# Fitting a minibinder to a greasy helical surface

How do you hold on to a surface that offers so few polar handles? Our target is transmembrane protein 256 homolog isoform X1 from Aculeata, possibly just one domain of it. The site is mostly helical and rich in leucine and aromatic side chains. Such groups are easy to bury, but they give a partner little guidance about where to sit.

Here is the target: MLLVYIATNPKVSVEMAKSLAIPLWKLAAANKPYVVLTALNGATAVYLGAIGFHRNYPKGEVGQEQRRIFEIANQYHFIHTLALLGLPLCRTPFLAATFMLSGILLFCGSGYYIAFTSDRRFRRTTPIGGFCFILGWCSMCL

And here is the 71-residue starting minibinder: SKEKKEAIKIMMIIAIEVQKILGKLIKKLQKKKDNGEPKDDDEYLMKLLQNLNQAVSSLEIVLIIQAIKLN

Structure prediction before any mutation:
């Protein structure tokens, strides 16, 4: 949306591109793997969001719980995906990326699994993922 | 470090402007819902915009942390 708006507004696009290109381009080029991982996670979060929204949930409390778990997992997926955009600014981006991506896999992955199957096999993985997120945020302070 | 400070400023400006746009869109959809004419796609769009708004806030937190470290 914003990129399309910038690209389609001729005067704003040209001036915005000139002011943004040099510092952001240098930062992205130096940190290409983190940018790619962020983009893949963003696409995945949008894709799973669409699936979970249009899914026919069971009626009653089972379906309400599945929807609630899915929505929390998808929300956390978006939150921590955009936090990854700050990795190129971190002193220890590898450490922060490891914790944040592990948190996404363990917390959001287990949440999606429980939401789609009602199988709580990986329920203990969720709090481990939450702890990984905490460590990820702490590592961004280093 | 000077390049990082400039990048943080630019990213913060973009994030704030994106949140202004998301806020206006969320208000429009909330008004449509309050007037009793929401569509299924409007409900999905509302959820997506809310998630994006919270996610942009998380990026702002990272930018603030990095800005403090550079000062």

All structures here are computed, and every verdict rests on a predicted interface, with no affinity ever measured.

The binder's first helix lies against target Leu20, Pro23, Leu24 and Leu89. Its second runs from target Phe53, past Phe78, to Trp137 and the end of the chain. Each round makes two edits to the binder and is compared with the parent sequence, the best design so far.

## Round 1: Ile8→Val and Tyr44→Phe

Ile8, in the first helix, rests on target Leu89. Tyr44, in the second, lies against target Ala50 and Phe53.

The modelled interface improves, and both edits are carried forward. Val8 keeps its contact, while Phe44 adds target Gly49. Shedding the hydroxyl may let the ring settle closer on this nonpolar patch, though the edits are not tested separately.

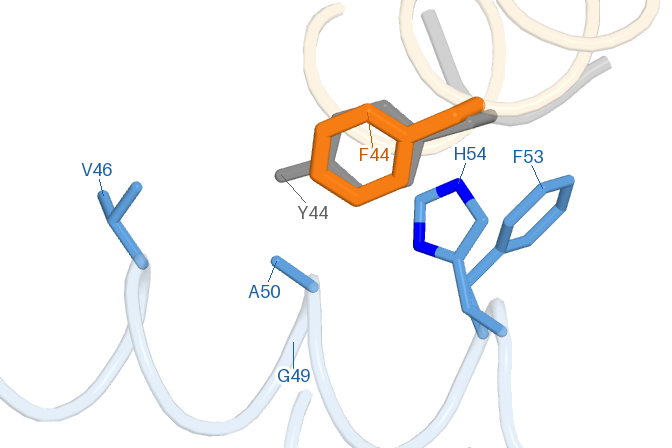
Binder Tyr44→Phe beside target Gly49, Ala50 and Phe53, with the old side chain gray, the new one orange and target residues blue. Here and below, any dashes link polar atoms that lie close in one sampled model; the text goes by what most predictions agree on, which may be fewer bonds.

## Round 2: Ile14→Lys and Val62→Ala

Ile14 only grazes target Leu24. Val62, in the second helix, nestles among target Ala83, Gly86, Trp137 and Met140.

This variant ranks worse. Lys14 finds no lasting partner, Ala62 retains only Met140, and several first-helix contacts disappear. Alanine probably leaves valine's hollow underfilled.

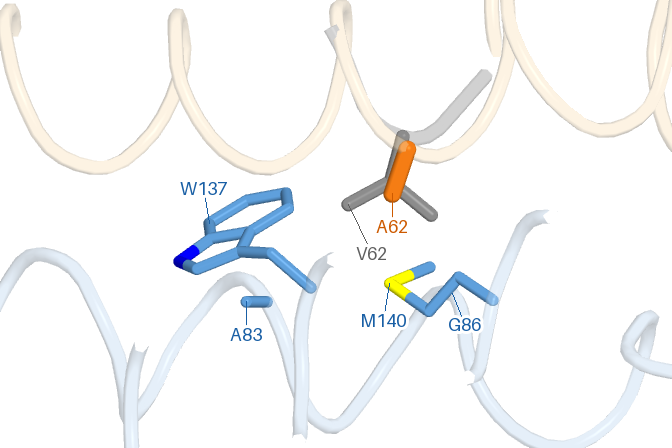
Binder Val62→Ala among target Ala83, Gly86, Trp137 and Met140.

## Round 3: Glu3→Leu and Gln66→Ile

Glu3 forms a salt bridge with target Lys26. Gln66 lies against target Leu89 and Cys90 and hydrogen-bonds to the backbone of target Met140.

Predicted affinity is lower. Leu3 now touches target Pro23, and Ile66 preserves glutamine's packing, but both polar interactions are gone. Extra hydrocarbon apparently does not repay their loss.

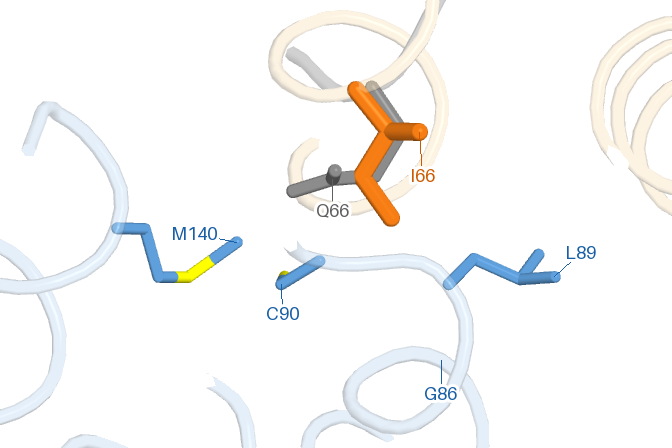
Binder Gln66→Ile near target Leu89, Cys90 and Met140.

## Round 4: Glu6→Leu and Ala55→Leu

Glu6 touches target Pro23. Ala55, midway along the second helix, faces target Phe78 and Leu82.

The modelled interface deteriorates sharply, leaving no reliable placement for the binder. With no contacts to read, we can only suspect that leucine is too bulky where a methyl group already reaches the target.

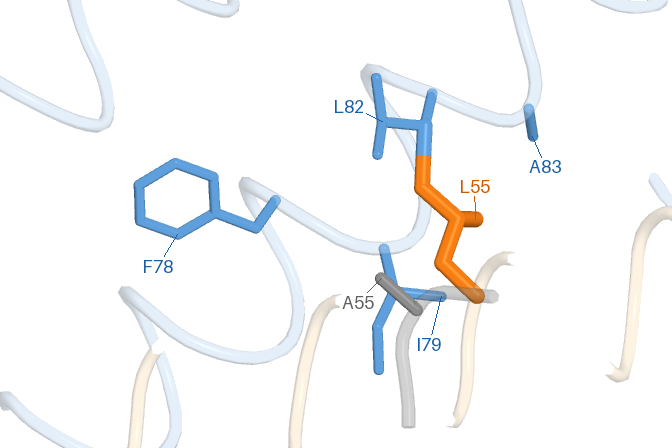
Binder Ala55→Leu beside target Phe78, Ile79 and Leu82.

## Round 5: Leu59→Tyr and Leu63→Ile

Both sit in the second helix, Leu59 against target Leu82 and Leu85, and Leu63 just brushing target Leu89.

The pair is predicted to impair binding. Yet Tyr59 keeps the old partners and adds target Gly86, while Ile63 still brushes Leu89. The contacts do not explain this result.

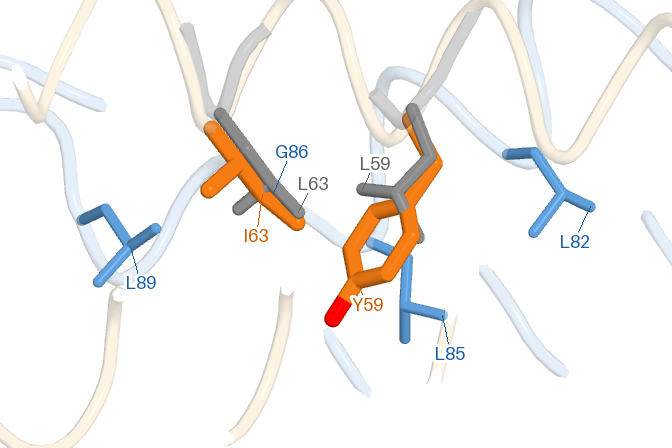
Binder Leu59→Tyr and Leu63→Ile with target Leu82, Leu85, Gly86 and Leu89.

## Round 6: Glu17→Arg and Leu48→Val

Glu17, in the first helix, hardly reaches target Met1. Leu48, in the second, presses on target Phe78.

The design ranks lower. Arg17 meets target Pro10, but Val48 has no stable contact, and binder Glu3 loses its salt bridge. Valine is probably too short to reach the aromatic ring.

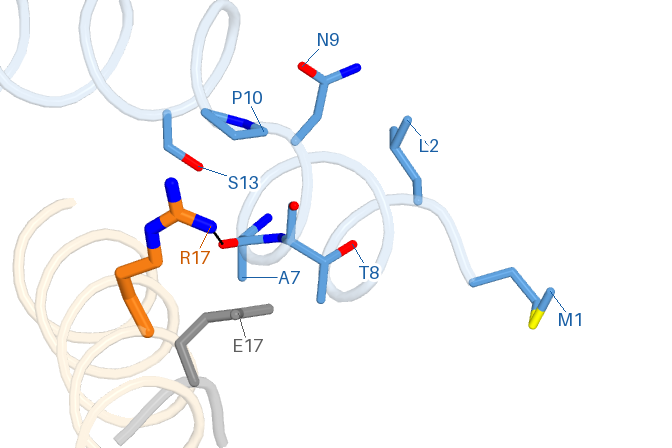
Binder Glu17→Arg near target Met1, Pro10 and their neighbours.

## Round 7: Lys9→Pro and Lys69→Val

Lys9, in the first helix, has no regular target partner. Lys69, near the end of the second, touches target Cys141 and hydrogen-bonds to the target backbone at Met140 and Leu142.

Predicted affinity is higher, so both edits enter the parent sequence. Val69 gives up those bonds but sits against Cys141 and target Arg91, while Pro9 stays off the target. Binder Lys4 gains a hydrogen bond to the target's Cys90 backbone, and binder Glu3 trades its salt bridge for packing on target Lys26. Removing a positive charge near Arg91 may help, as may a proline-induced adjustment of the first helix.

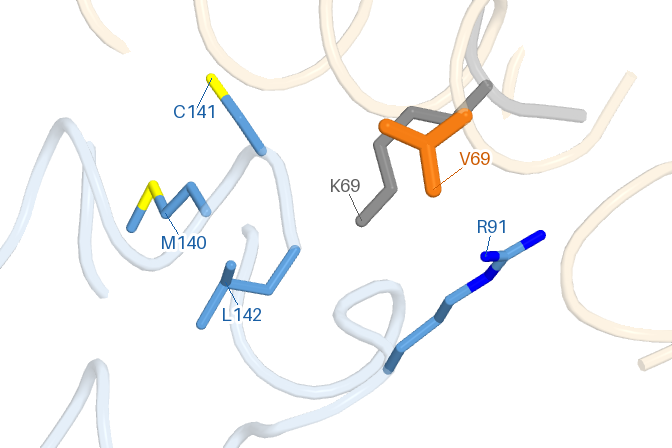
Binder Lys69→Val beside target Arg91, Met140, Cys141 and Leu142.

## Round 8: Ala7→Pro and Glu43→Asp

Ala7, in the first helix, lightly touches target Pro23, Leu24, Leu27 and Leu89. Glu43, in the second, leans on target Phe53.

This variant ranks far worse, and its position on the target is uncertain. Another proline so near binder Pro9 could distort the helix on its binding face, and the shorter aspartate may miss Phe53.

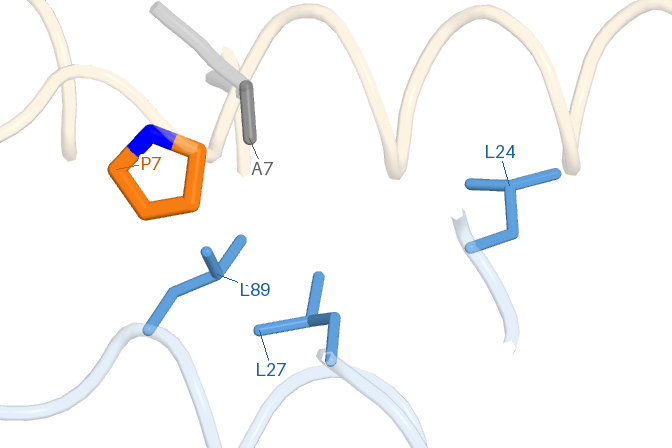
Binder Ala7→Pro facing target Leu24, Leu27 and Leu89.

## Round 9: Val62→Ala and Leu63→Trp

Val62 still occupies the hollow formed by target Ala83, Gly86, Trp137 and Met140. Leu63 skims target Leu89.

Predicted affinity is much lower, and no convincing complex emerges. Ala62 has now appeared in two losing pairs, which suggests the hollow needs filling. The bulky tryptophan next door could add to the damage.

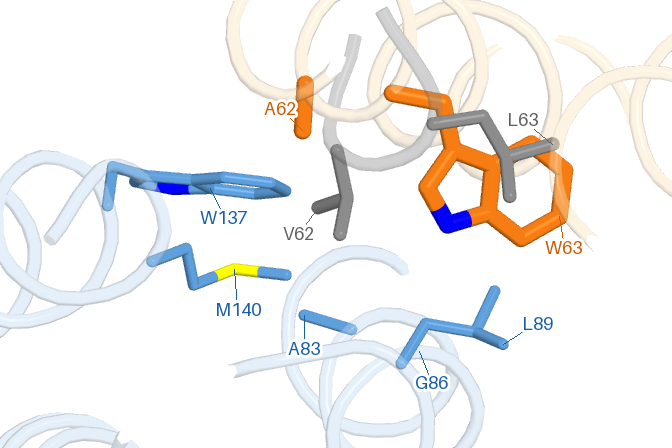
Binder Val62→Ala and Leu63→Trp with target Ala83, Gly86, Leu89, Trp137 and Met140.

## Round 10: Lys4→Tyr and Leu48→Ile

Lys4 lies along target Leu89 and hydrogen-bonds to the target's Cys90 backbone. Leu48 contacts target Phe78.

The design ranks far lower, with no dependable binding geometry. Tyrosine may be unable to reproduce lysine's bond. Isoleucine, like valine earlier, branches close to the backbone and may reach Phe78 poorly.

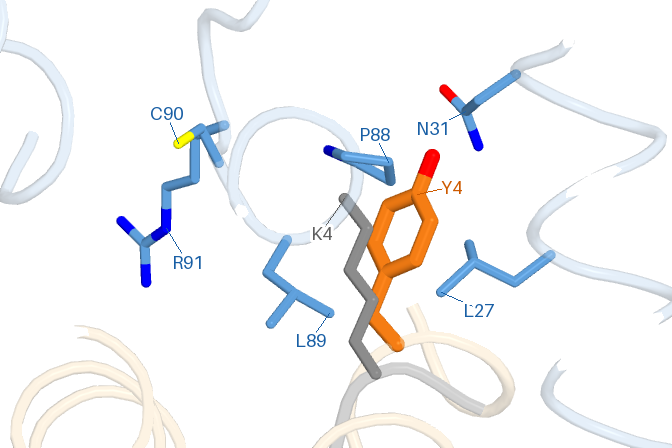
Binder Lys4→Tyr near target Leu27, Leu89, Cys90 and Arg91.

## Round 11: Lys4→Met and Leu59→Pro

Again we start from Lys4, with its hold on target Leu89 and Cys90. Leu59 meets target Leu82 and Leu85.

These edits are predicted to impair binding severely, and the binder finds no definite position. Methionine lacks lysine's hydrogen-bond donor. Proline removes a backbone donor inside the main binding helix, which could be damaging enough by itself.

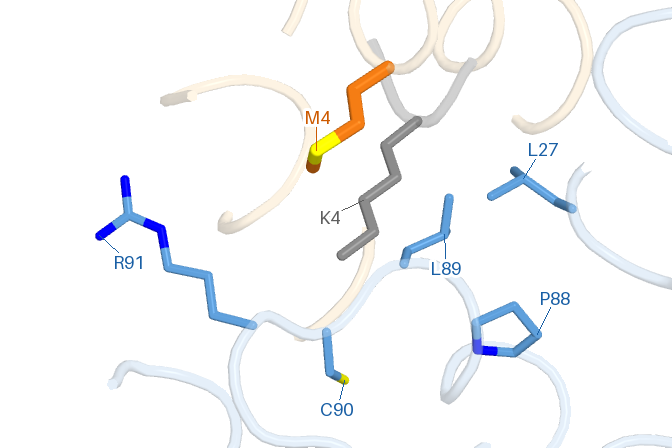
Binder Lys4→Met, laid onto the parent sequence's pose, near target Leu27, Leu89 and Cys90.

## Round 12: Ile14→Val and Ala55→Ile

Ile14 makes only glancing contact with target Leu24. Ala55 sits against target Phe78 and Leu82.

The modelled interface deteriorates badly, and no placement can be trusted. Trimming a marginal contact seems the milder edit. As with leucine, a large side chain at position 55 plausibly holds the helices apart.

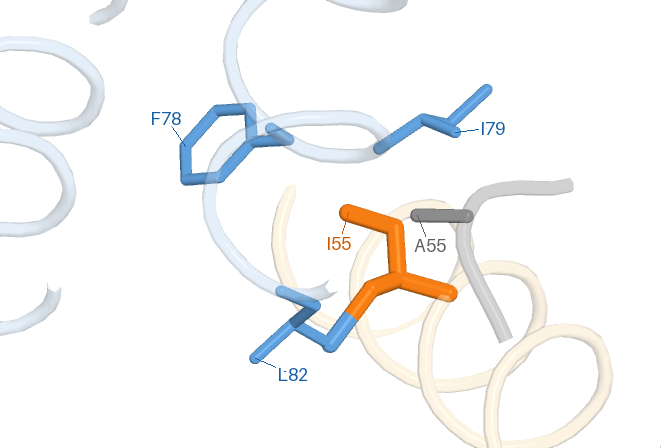
Binder Ala55→Ile beside target Phe78, Ile79 and Leu82.

## Round 13: Met11→Gln and Lys47→Thr

Met11, in the first helix, spans target Leu24 and Leu89. Lys47, in the second, by now scarcely touches target Glu71.

The variant ranks much worse and has no well-defined docking. Glutamine would put a polar amide between leucines, a likely cost. Threonine also removes a charge complementary to Glu71 and suits a helix less well.

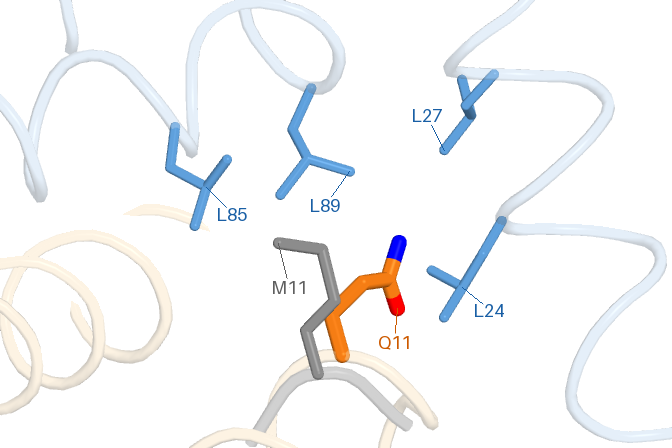
Binder Met11→Gln, laid onto the parent sequence's pose, among target Leu24, Leu27, Leu85 and Leu89.

## Round 14: Phe44→Trp and Val62→Lys

Phe44 covers target Gly49, Ala50 and Phe53. Val62 fills its hollow beside target Trp137 and Met140.

Predicted affinity is far lower, and the arrangement of the chains is unresolved. Lysine would push a long, charged side chain into a small nonpolar space, while tryptophan may overhang the patch that phenylalanine fits.

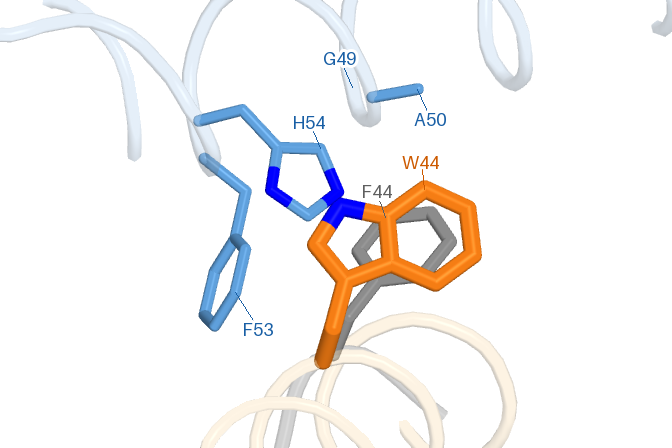
Binder Phe44→Trp, laid onto the parent sequence's pose, beside target Gly49, Ala50, Phe53 and His54.

## Round 15: Lys4→Glu and Gln66→Arg

Both original residues touch target Leu89, and both bond to the target backbone, Lys4 at Cys90 and Gln66 at Met140.

This design ranks far lower, without a credible bound structure. Glutamate cannot donate lysine's hydrogen bond, and arginine would bring positive charge near target Arg91. Both backbone anchors may be lost together.

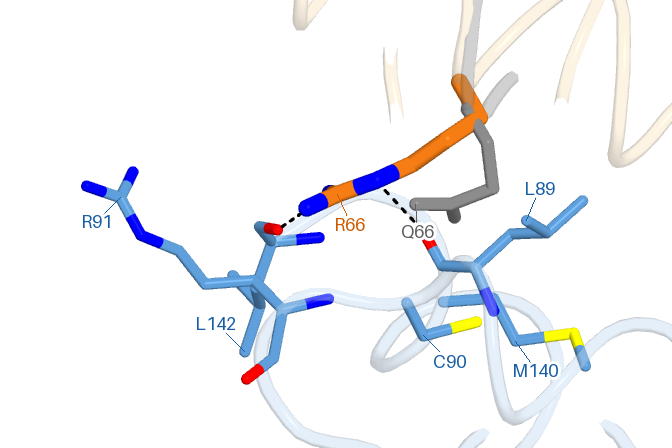
Binder Gln66→Arg near target Leu89, Cys90, Arg91 and Met140.

## Round 16: Phe44→Arg and Val62→Ile

We return to Phe44, on target Gly49, Ala50 and Phe53, and to Val62, enclosed by target Ala83, Gly86, Trp137 and Met140.

The pair is predicted to impair binding greatly, and the binder's location is again unclear. Arginine is probably a poor match for the nonpolar patch. Isoleucine might overfill the hollow, but we cannot judge that modest edit separately.

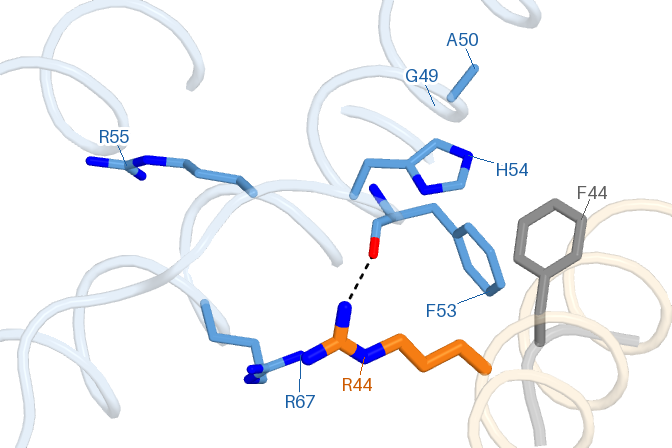
Binder Phe44→Arg near target Gly49, Ala50, Phe53 and His54.

## Round 17: Glu6→Gln and Gln54→Lys

Glu6 rests on target Pro23. Gln54, in the second helix, now only brushes target Gln75.

The variant ranks better and becomes the parent sequence. Gln6 keeps the Pro23 contact, and Lys54 lies more fully against Gln75. Lysine's long hydrocarbon stem may supply useful packing, and a neutral amide may be easier to place against proline than a carboxylate.

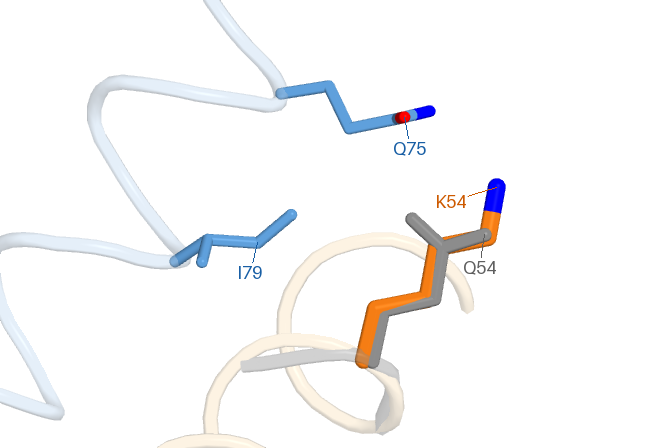
Binder Gln54→Lys beside target Gln75 and Ile79.

## Round 18: Ile10→Gln and Leu22→Ile

In the first helix, Ile10 contacts target Leu20 and Leu24, while Leu22 has no persistent target contact.

The ranking is essentially unchanged, so the parent sequence stays. Gln10 merely skims those leucines and target Pro23, Ile22 remains off the target, and binder Glu3 and Gln6 lose packing. This edge of the interface seems fairly forgiving.

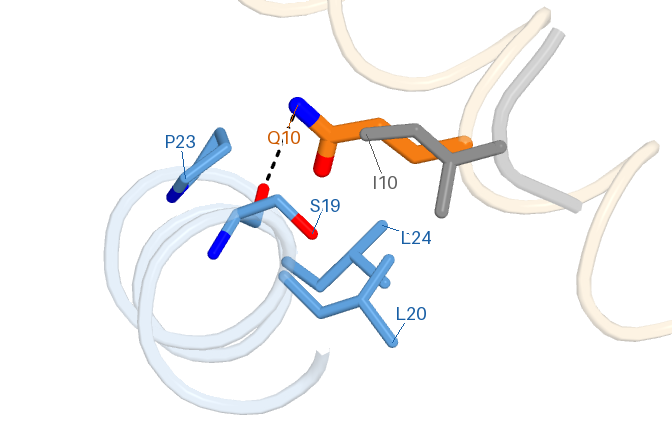
Binder Ile10→Gln near target Leu20, Pro23 and Leu24.

## Round 19: Asp41→Gly and Ala55→Gly

Asp41 lies in a loop, without a steady target partner. Ala55 points its methyl group at target Phe78 and Leu82.

The modelled interface improves, and both glycines are kept. Gly41 stays clear of the target, and Gly55 only grazes Phe78, Leu82 and target Ile79. Binder Lys54 gains packing on Ile79, while binder Leu59 loses Leu82. A closer approach of the helices would fit the losses with leucine and isoleucine at position 55, although a more flexible loop could also contribute.

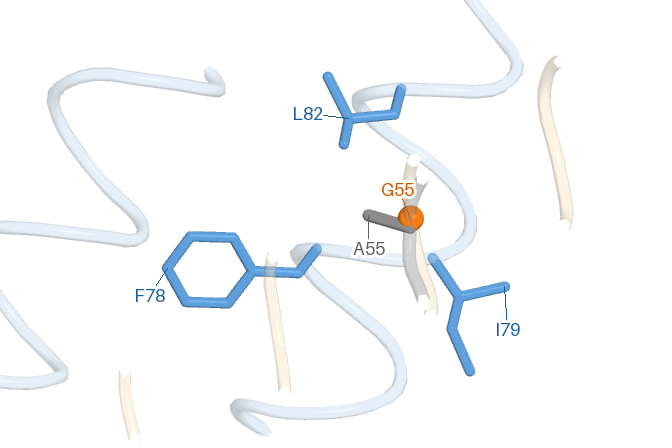
Binder Ala55→Gly beside target Phe78, Ile79 and Leu82.

## The resulting design

The best design overall comes from round 19: SKEKKQAVPIMMIIAIEVQKILGKLIKKLQKKKDNGEPKDGDEFLMKLLQNLNKGVSSLEIVLIIQAIVLN

It carries Glu6→Gln, Ile8→Val, Lys9→Pro, Asp41→Gly, Tyr44→Phe, Gln54→Lys, Ala55→Gly and Lys69→Val. It ranks far higher than the starting design, and its interface is predicted with confidence.

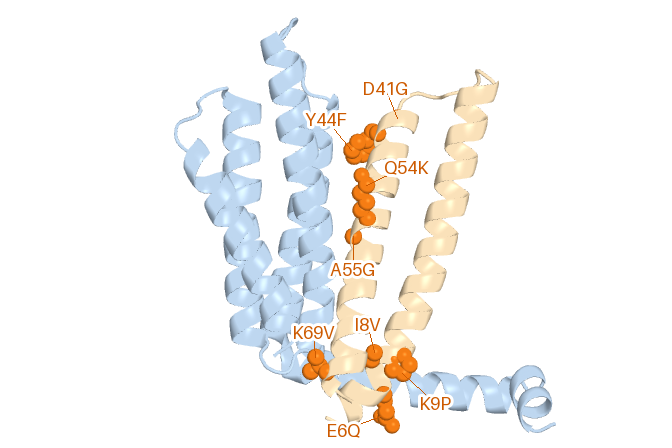
The whole final complex, with the target pale blue, the binder pale orange and side chains that differ from the start as orange spheres.

## What this target wants from a binder

The predictions favor closely fitted nonpolar side chains along the second helix, though paired edits make each preference an inference. Binder Phe44 covers the patch around target Phe53, and binder Leu48 and Leu52 meet target Phe78. Position 55 does best when tiny, with lysine beside it at 54. Binder Leu59 rests on target Leu85, binder Val62 fills the hollow by target Trp137, and binder Ile61 and Ile65 flank that same ring. Valine suits position 69, next to target Arg91.

On the first helix, the favored arrangement has Val8 and Met11 against target Leu89, with neutral Gln6 on target Pro23. Polar groups appear most useful where they meet the target's backbone: binder Lys4 at Cys90, binder Gln66 at Met140, and binder Ser58, which is never varied, at Ile79 and Ala83.

The predictions argue against bulk at binder position 55, early branching at 48, shrinking 62, charge at 44 or 62, a polar group at 11, and replacing Lys4 or Gln66. Proline is accepted at position 9, off the interface, but appears only in heavily losing pairs at 7 and 59, which face the target. Even on this greasy surface, the modelled interface rewards fit more than added hydrocarbon.